The starting design was an antibody Fv, modelled with loops from both of its chains resting on a largely helical patch of its target, a putative plasmid maintenance system antidote protein of the XRE family from Cyanophyceae.

Target sequence: MKEDKLNPIHPGEVLLEEFIKPMNLEINQIASSLKVPTQQIHDLINGKKAITADLALRLAYFFKMSPHFWLGLQMDYDLDTVKDQVGKKLKEEITVFEN

Starting design: VH: QVQLQQSGPGLVKPSGTLSLTCAVSGASIFDFYTWSWVRQSPGRGLEWIGGIDFLGDTTYSPSLKSRVTMSVDQPKNQFSLHLTSVTAADTAVYYCARFNELGGYWGQGTLVTVSS VL: DIQLTQSPSSLSVSVGDRVTITCRASQAVTRVLAWYQQKPGKAPKLLLYATDKLQSGVPSRFSGSGSGTDFTLTISSLQPEDFATYYCQHTFGGVFFGGGTKVEIK

Predicted complex (target, then binder):
């Protein structure tokens, strides 16, 4: 019996499901508070755009948290996505550096 | 590497003030962390006492807030705990700690005994 | 305030056993949840942060999972050095600890 493979979790999904929804926040209010266009928040929560360092820092001040939390989620998402797409191919094609 | 080194007396008389200091090396107190004090009575769990966040705001446990004060000495990169009007119920191991979303680091602990 | 309830409060196990410890929040919380190991006379040591991220130097037999109200620490094959008390901690909107789970020799 195989267990389900977890899909990479986009940081926008974390923002939506663990912060926005449980705290009853509105998208336009968040965008206004972060001083960013509302579309940028929509793109993020829909997984269309990455969290930038600028946005991570804005989120950090807004929620009183470390920007490294958001950047770490983005880093993990990016690595997991590439591994799922081409990880086996790259492991076979890339030669380990030797001195 | 971040290190938290505690200092302060391990014996306090009833009705007195418990005072502890945490010296921080390897990081600035105003980086993105909450600098906290936590205590643990023998055989009991961890109790958060209070914290100073990276914006300088302090919050205290509701059960202790009337007796607790925390402060920062920025030039020395230290933060301190003062707990007034102590009783035997305040006997515990006291830890300073640094918490954020990437987990926590703890000082070595100081057993403080409240006894005549 | 959020309350974190760990279960079981203690368990007796043998070396090699798979150990599962749960942390339940009184309401839905973020993934900002850490697990600590504490041995007698020592400060707690970070094992996992952000639910499932392994701290540097922690053996891979430790893993974490969960979301919402239910979080789990798993030790895939218990080693002699793993007999300790384990605590969960949530650090968003405040600092909250579970009551601890003592893992002891059967």
């Amino acid at each position: 019996m195989k267990e389900d493979k977890l899909n990479p979790i986009h940081p926008g999904e974390v923002l939506l499901e663990e912060f926005i929804k449980p705290m009853n926040l509105e998208i336009n209010q968040i965008a206004s508070s972060l001083k960013v266009p509302t579309q940028q928040i929509h793109d993020l929560i829909n997984g269309k755009k990455a969290i930038t360092a600028d946005l991570a820092l804005r989120l950090a001040y807004f929620f009183k948290m470390s920007p490294h939390f958001w950047l770490g989620l983005q880093m993990d998402y990016d690595l997991d996505t590439v591994k799922d797409q081409v990880g086996k191919k790259l492991k076979e094609e890339i030669t380990v550096f030797e001195n | 590497q971040v290190q938290l080194q505690q200092s302060g007396p391990g014996l306090v008389k009833p009705s007195g003030t418990l005072s502890l200091t945490c010296a921080v090396s390897g990081a600035s107190i105003f980086d993105f962390y909450t600098w906290s004090w936590v205590r643990q009575s023998p055989g009991r769990g961890l109790e958060w006492i209070g914290g100073i966040d990276f914006l300088g705001d302090t919050t205290y446990s509701p059960s202790l807030k009337s007796r607790v004060t925390m402060s920062v000495d920025q030039p020395k990169n230290q933060f301190s705990l003062h707990l007034t009007s102590v009783t035997a119920a305040d006997t515990a191991v006291y830890y300073c700690a640094r918490f954020n979303e990437l987990g926590g680091y703890w000082g070595q602990g100081t057993l403080v005994t409240v006894s005549s | 305030d959020i309350q974190l309830t760990q279960s079981p409060s203690s368990l007796s196990v043998s070396v090699g056993d798979r150990v599962t410890i749960t942390c339940r929040a009184s309401q839905a919380v973020t993934r900002v949840l850490a697990w600590y190991q504490q041995k007698p006379g020592k400060a707690p040591k970070l094992l996992l942060y952000a639910t499932d991220k392994l701290q540097s130097g922690v053996p891979s037999r430790f893993s974490g999972s969960g979301s919402g109200t239910d979080f789990t620490l798993t030790i895939s094959s218990l080693q002699p050095e793993d007999f300790a008390t384990y605590y969960c901690q949530h650090t968003f909107g405040g600092v909250f600890f579970g009551g601890g789970t003592k893992v002891e020799i059967k």

Residues are numbered sequentially along each chain, not by an antibody scheme. All structures here were computed, and every verdict on binding is a prediction drawn from scoring a modelled interface, not a measurement.

Heavy-chain Phe32, in CDR-H1, lay across target Leu57, Tyr61, Ser66 and Pro67. In CDR-H2, Phe54 and Leu55 leaned on target Tyr61 and Lys64, while Asp53 and Asp57 formed salt bridges to that lysine. From CDR-H3, Glu101 met target Met65 and Phe69 and hydrogen-bonded to the Ser66 backbone, and Leu102 touched target His68.

Light-chain Arg31 made a salt bridge and a backbone hydrogen bond with target Glu18, and also reached target Val14 and Phe69. Light-chain Thr30 sat against target Phe19, light-chain Val32 against target Phe69, and light-chain Phe92 against target Phe19 and Phe63. Light-chain Lys53 paired with target Asp76. This design was the first incumbent, the running best on which each trial was built and against which it was judged.

The first trial made heavy-chain p.Asp53Gly, in CDR-H2, and ranked far worse. The aspartate had formed a salt bridge with target Lys64; with glycine, the complex could not be modelled with confidence. Glycine removes the charge and frees the backbone, so both lost pairing and a looser loop may have contributed. The starting design stayed.

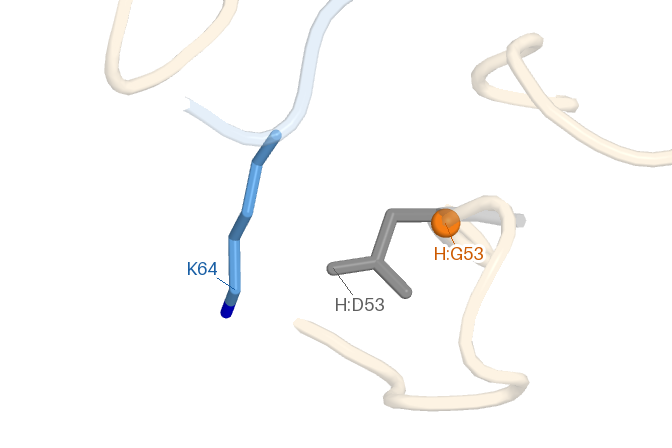
Heavy-chain p.Asp53Gly with target Lys64, in the colours of all the close-ups: old side chain gray, new one orange, target residues blue. In every panel, a dashed line is a polar contact in that particular model; the discussion ignores those that don't recur across predictions.

Heavy-chain p.Trp35Asn, in CDR-H1, ranked better and became the incumbent. Neither the tryptophan nor the asparagine kept up contact with the target, so direct interactions do not explain the gain. Replacing a bulky ring system with a small polar group may have let nearby loops settle differently. Asn35 was carried forward.

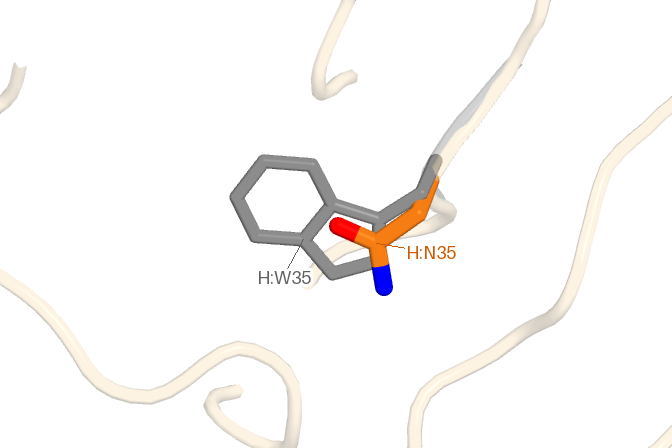
Heavy-chain p.Trp35Asn, with no target residue near enough to draw.

With heavy-chain p.Glu101Arg, in CDR-H3, the design was predicted to bind far worse. The glutamate had fitted against target Met65 and Phe69 while hydrogen-bonding to the Ser66 backbone, and the arginine version found no reliable placement. A carboxylate is a compact hydrogen-bond acceptor, whereas arginine is a long, positive donor, probably a mismatch in both shape and chemistry. Glu101 was retained.

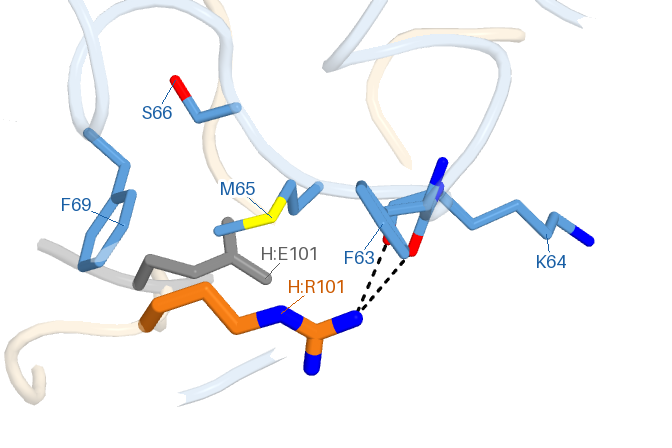
Heavy-chain p.Glu101Arg with target Phe63, Lys64, Met65, Ser66 and Phe69.

Light-chain p.Leu33Phe, in CDR-L1, ranked about level with the incumbent. Although its neighbours in the loop touched the target, this position made no lasting contact with either side chain. The larger ring was apparently accommodated without adding anything, and it was not adopted.

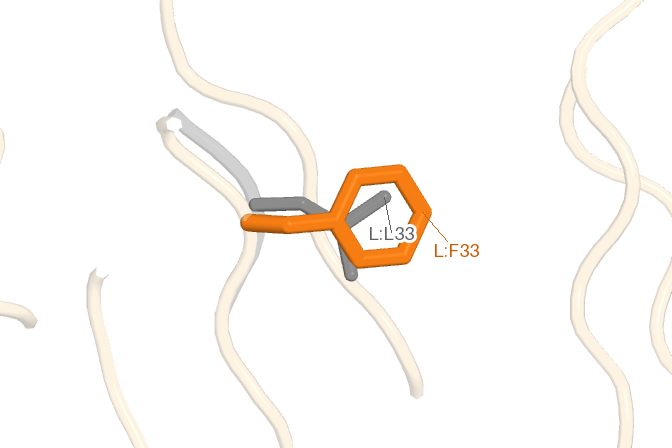
Light-chain p.Leu33Phe, with no target residue in drawing range.

After heavy-chain p.Thr59Val, in CDR-H2, the modelled interaction was essentially unchanged. Valine has much the same shape as threonine, with a methyl in place of the hydroxyl. Neither engaged the target consistently, which suggests the interface had little use for that hydroxyl. The incumbent stood.

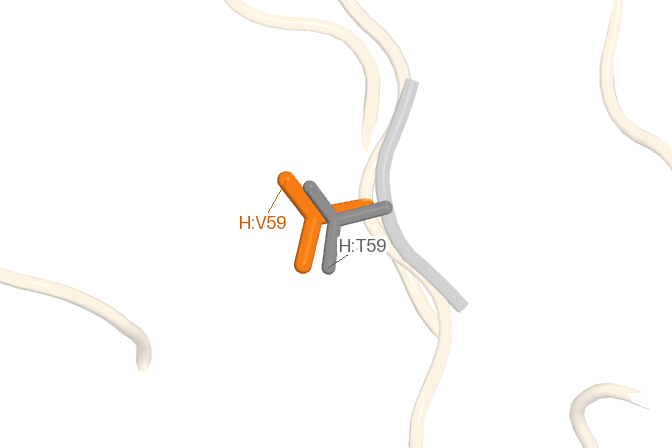
Heavy-chain p.Thr59Val, with no target residue close enough to show.

Heavy-chain p.Phe54Arg, also in CDR-H2, was far inferior by the score. In the incumbent, the ring rested on target Tyr61, Lys64 and Met65; with arginine, no dependable arrangement of the complex emerged. The substitution gave up a hydrophobic face and put a positive charge near the target's lysine, and either could have been costly. It was discarded.

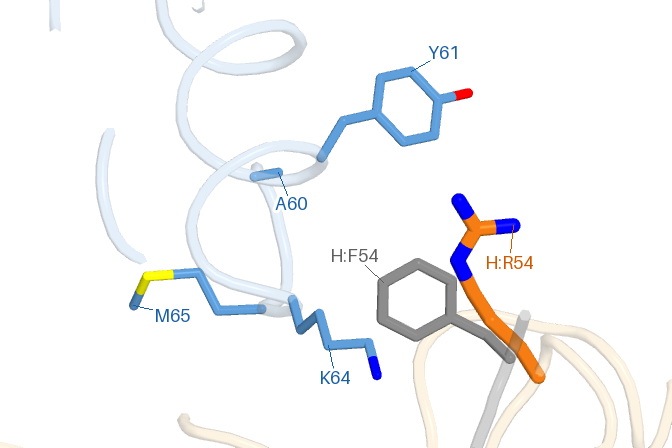
Heavy-chain p.Phe54Arg with target Ala60, Tyr61, Lys64 and Met65.

The modelled interaction became much weaker with heavy-chain p.Phe32Met, in CDR-H1. Methionine still touched target Tyr61, Ser66 and Pro67, but it lost the phenylalanine's contact with target Leu57. Nearby, heavy-chain Phe54 let go of target Met65, and heavy-chain Leu55 of target Tyr61. Being hydrophobic was evidently not enough: the broad, rigid ring seems to have filled this site and steadied its neighbours in a way a flexible chain could not. Phe32 stayed.

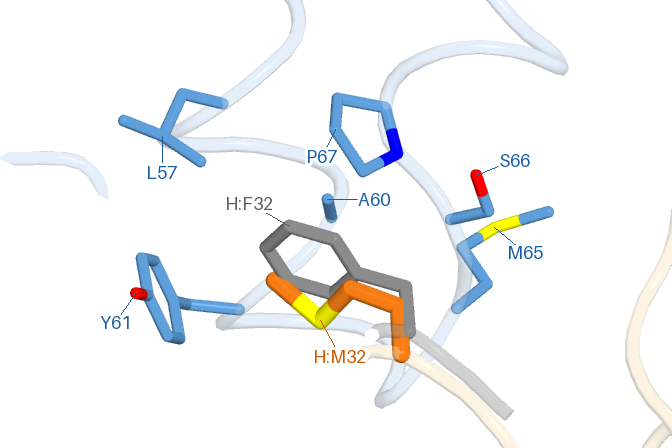
Heavy-chain p.Phe32Met with target Leu57, Ala60, Tyr61, Met65, Ser66 and Pro67.

Light-chain p.Thr30Val, in CDR-L1, was predicted to bind about as well as the incumbent. The threonine by now lay against target Glu18 as well as Phe19, and valine did the same. The small, branched shape they share probably mattered more than polarity. Threonine was kept.

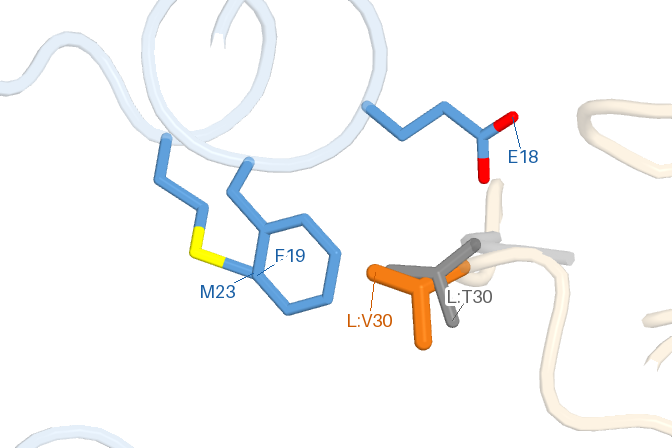
Light-chain p.Thr30Val with target Glu18, Phe19 and Met23.

Heavy-chain p.Phe54Lys, in CDR-H2, ranked far worse. Where phenylalanine had covered target Tyr61, Lys64 and Met65, lysine left the model without a trustworthy binding position, just as arginine had. Both positive residues were plausibly poor neighbours for target Lys64, though these trials could not separate repulsion from loss of the ring. The incumbent held.

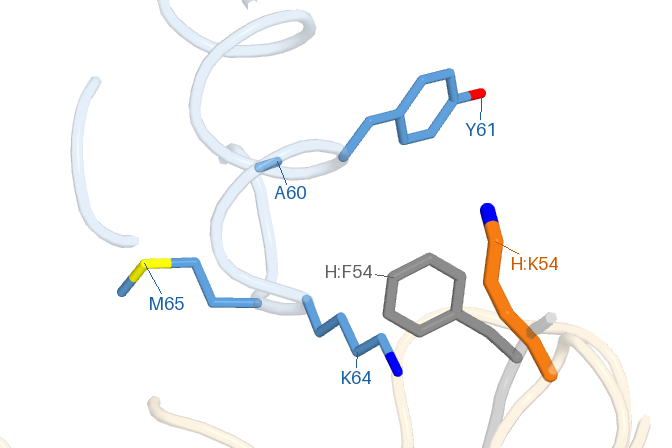
Heavy-chain p.Phe54Lys with target Ala60, Tyr61, Lys64 and Met65.

Light-chain p.Thr51Ile, in CDR-L2, left the ranking much as it was. Neither residue had a persistent partner on the target, so isoleucine's extra hydrophobic surface presumably had nothing there to cover. The substitution was not taken up.

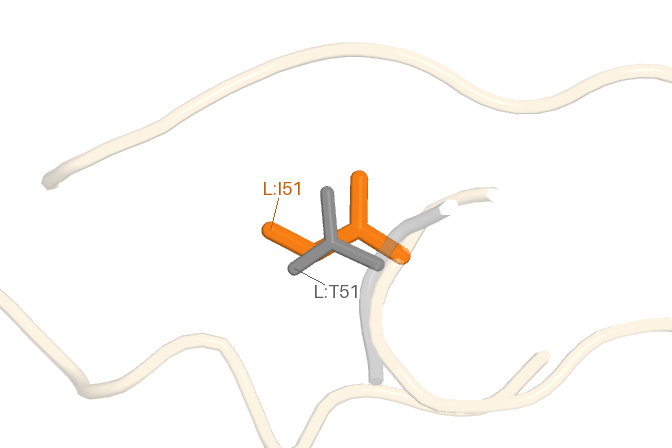
Light-chain p.Thr51Ile, with no target residue near enough to appear.

Heavy-chain p.Phe30Thr, in CDR-H1, was comparable to the incumbent by the score and was not carried forward. This phenylalanine made no stable contact with the target, and nor did threonine. The contrast with heavy-chain Phe32, in the same loop, suggests that an aromatic ring's value depended on what it faced.

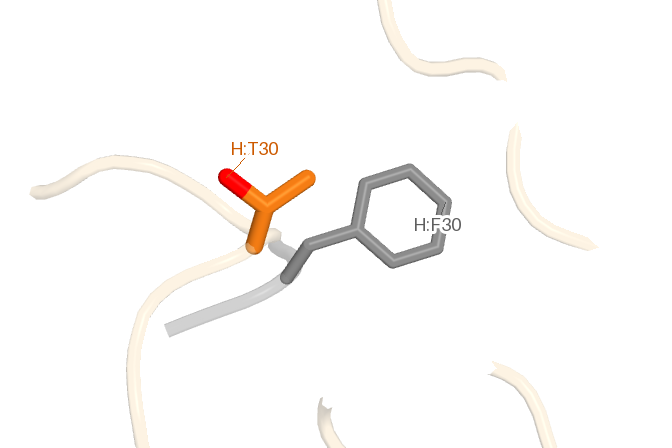
Heavy-chain p.Phe30Thr, with no target residue close enough to draw.

With light-chain p.Val29Ile, in CDR-L1, the modelled interaction got stronger. Neither side chain held a contact with the target, so the cause was not visible at the interface. Isoleucine's additional carbon may have filled space beneath the loop, supporting light-chain Thr30, Arg31 and Val32, but that is an inference. The new incumbent carried light-chain Ile29 together with heavy-chain Asn35.

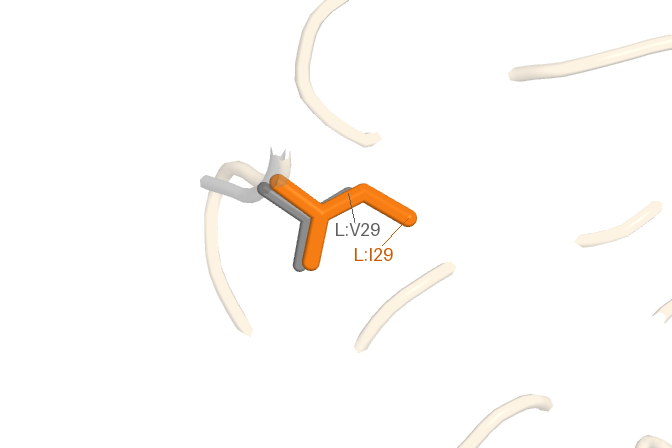
Light-chain p.Val29Ile, with no target residue within drawing distance.

Heavy-chain p.Phe54Ser, in CDR-H2, was predicted to bind worse. Serine maintained none of the ring's contacts with target Tyr61, Lys64 and Met65. The losses spread: heavy-chain Phe32 parted from target Leu57, heavy-chain Leu55 from target Tyr61, and heavy-chain Asn100 from target Ser66, which it touched in the incumbent. Since neutral serine also fell short, though less severely than arginine or lysine, the ring itself appeared to matter, with positive charge a likely further penalty. Phe54 remained.

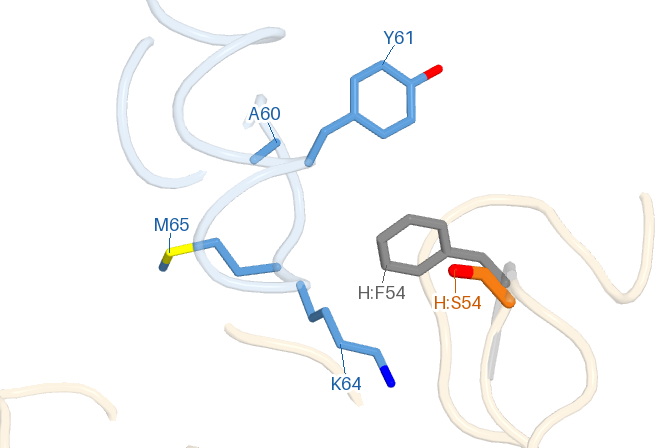
Heavy-chain p.Phe54Ser with target Ala60, Tyr61, Lys64 and Met65.

Light-chain p.Thr91Val, in CDR-L3, ranked roughly the same. The position had no sustained target contact before or after. Next door, light-chain Phe92 gained a contact with target Met23, but this brought no clear predicted benefit, and the incumbent was unchanged.

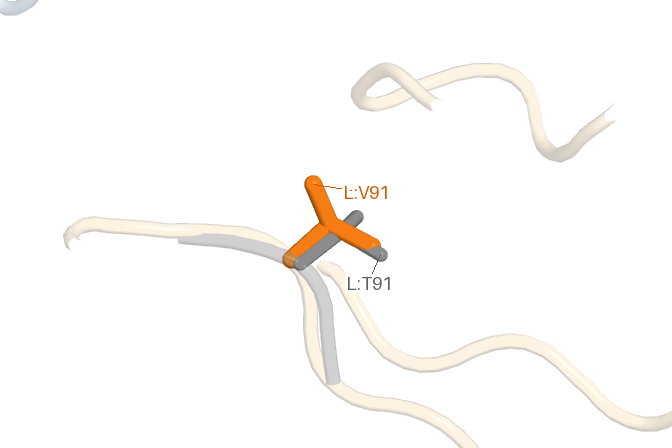
Light-chain p.Thr91Val, with no target residue near enough to show.

Heavy-chain p.Asn100Leu, in CDR-H3, was markedly inferior by the score. Leucine touched target Ser66 just as asparagine had, while heavy-chain Phe54 lost target Met65 and light-chain Phe92 picked up target Met23. These modest shifts do not readily explain so large a drop. Asparagine's polar amide may have helped shape the loop, or suited the target's serine better than a hydrocarbon did. Asn100 was kept.

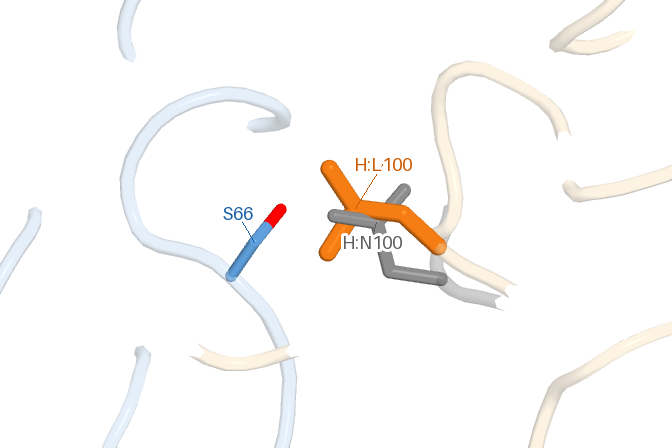
Heavy-chain p.Asn100Leu with target Ser66.

Heavy-chain p.Glu101Tyr, in CDR-H3, made the modelled interaction far weaker. Tyrosine kept the contact with target Phe69 but gave up Met65, lying against target Ser66 and His68 instead, and the hydrogen bond moved from the Ser66 backbone to that of His68. Heavy-chain Leu102 lost its hold on target His68, while light-chain Phe92 again reached target Met23. The new contacts did not compensate. Taken with arginine, this suggests the site suited glutamate's size and hydrogen bonding better than a bulkier side chain, and the incumbent stood.

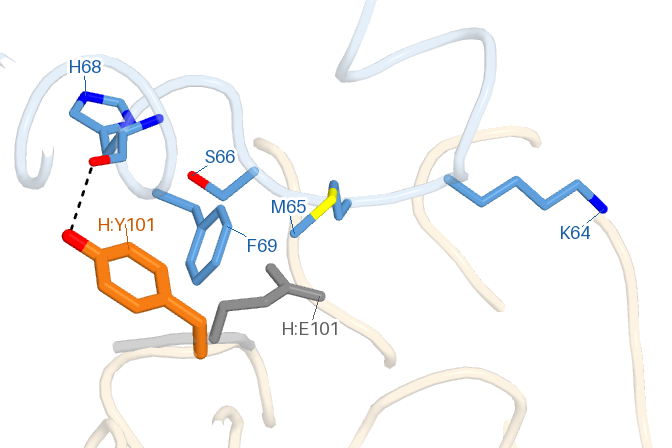
Heavy-chain p.Glu101Tyr with target Lys64, Met65, Ser66, His68 and Phe69.

The best design overall therefore carried heavy-chain p.Trp35Asn and light-chain p.Val29Ile. It ranked far better than the start, and its predicted interface was moderately confident. It kept all the original contacts, with heavy-chain Phe54 also touching target Met65, heavy-chain Asn100 touching target Ser66, and light-chain Thr30 touching target Glu18.

Final design: VH: QVQLQQSGPGLVKPSGTLSLTCAVSGASIFDFYTNSWVRQSPGRGLEWIGGIDFLGDTTYSPSLKSRVTMSVDQPKNQFSLHLTSVTAADTAVYYCARFNELGGYWGQGTLVTVSS VL: DIQLTQSPSSLSVSVGDRVTITCRASQAITRVLAWYQQKPGKAPKLLLYATDKLQSGVPSRFSGSGSGTDFTLTISSLQPEDFATYYCQHTFGGVFFGGGTKVEIK

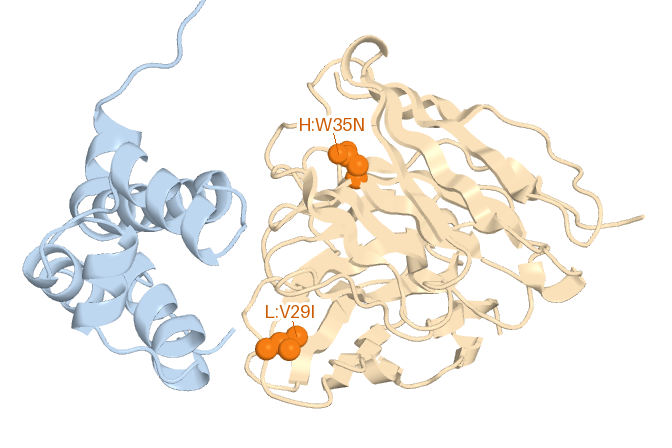
The whole final complex, with the target pale blue, the binder pale orange and the side chains that differ from the start as orange spheres.

For this target, the predictions favored aromatic rings at heavy-chain positions 32 and 54, covering the surface around target Leu57, Tyr61, Met65 and Pro67. They favored an aspartate at heavy-chain 53 to meet target Lys64, a polar asparagine at heavy-chain 100 beside target Ser66, and a glutamate at heavy-chain 101 to bond with that serine's backbone. Either threonine or valine served at light-chain 30. The salt bridges from heavy-chain Asp57 and light-chain Arg31 and Lys53 persisted, as did the contacts of light-chain Phe92, but those positions were never varied.

The predicted gains came from residues without direct contact, a small polar one at heavy-chain 35 and a slightly larger hydrophobic one at light-chain 29, although other substitutions away from the target made little difference. The predictions argued against stripping the acidic side chain from heavy-chain 53, placing positive charge near target Lys64, trading either contacting heavy-chain ring for a flexible or small side chain, and putting leucine at heavy-chain 100 or a bulkier residue at heavy-chain 101.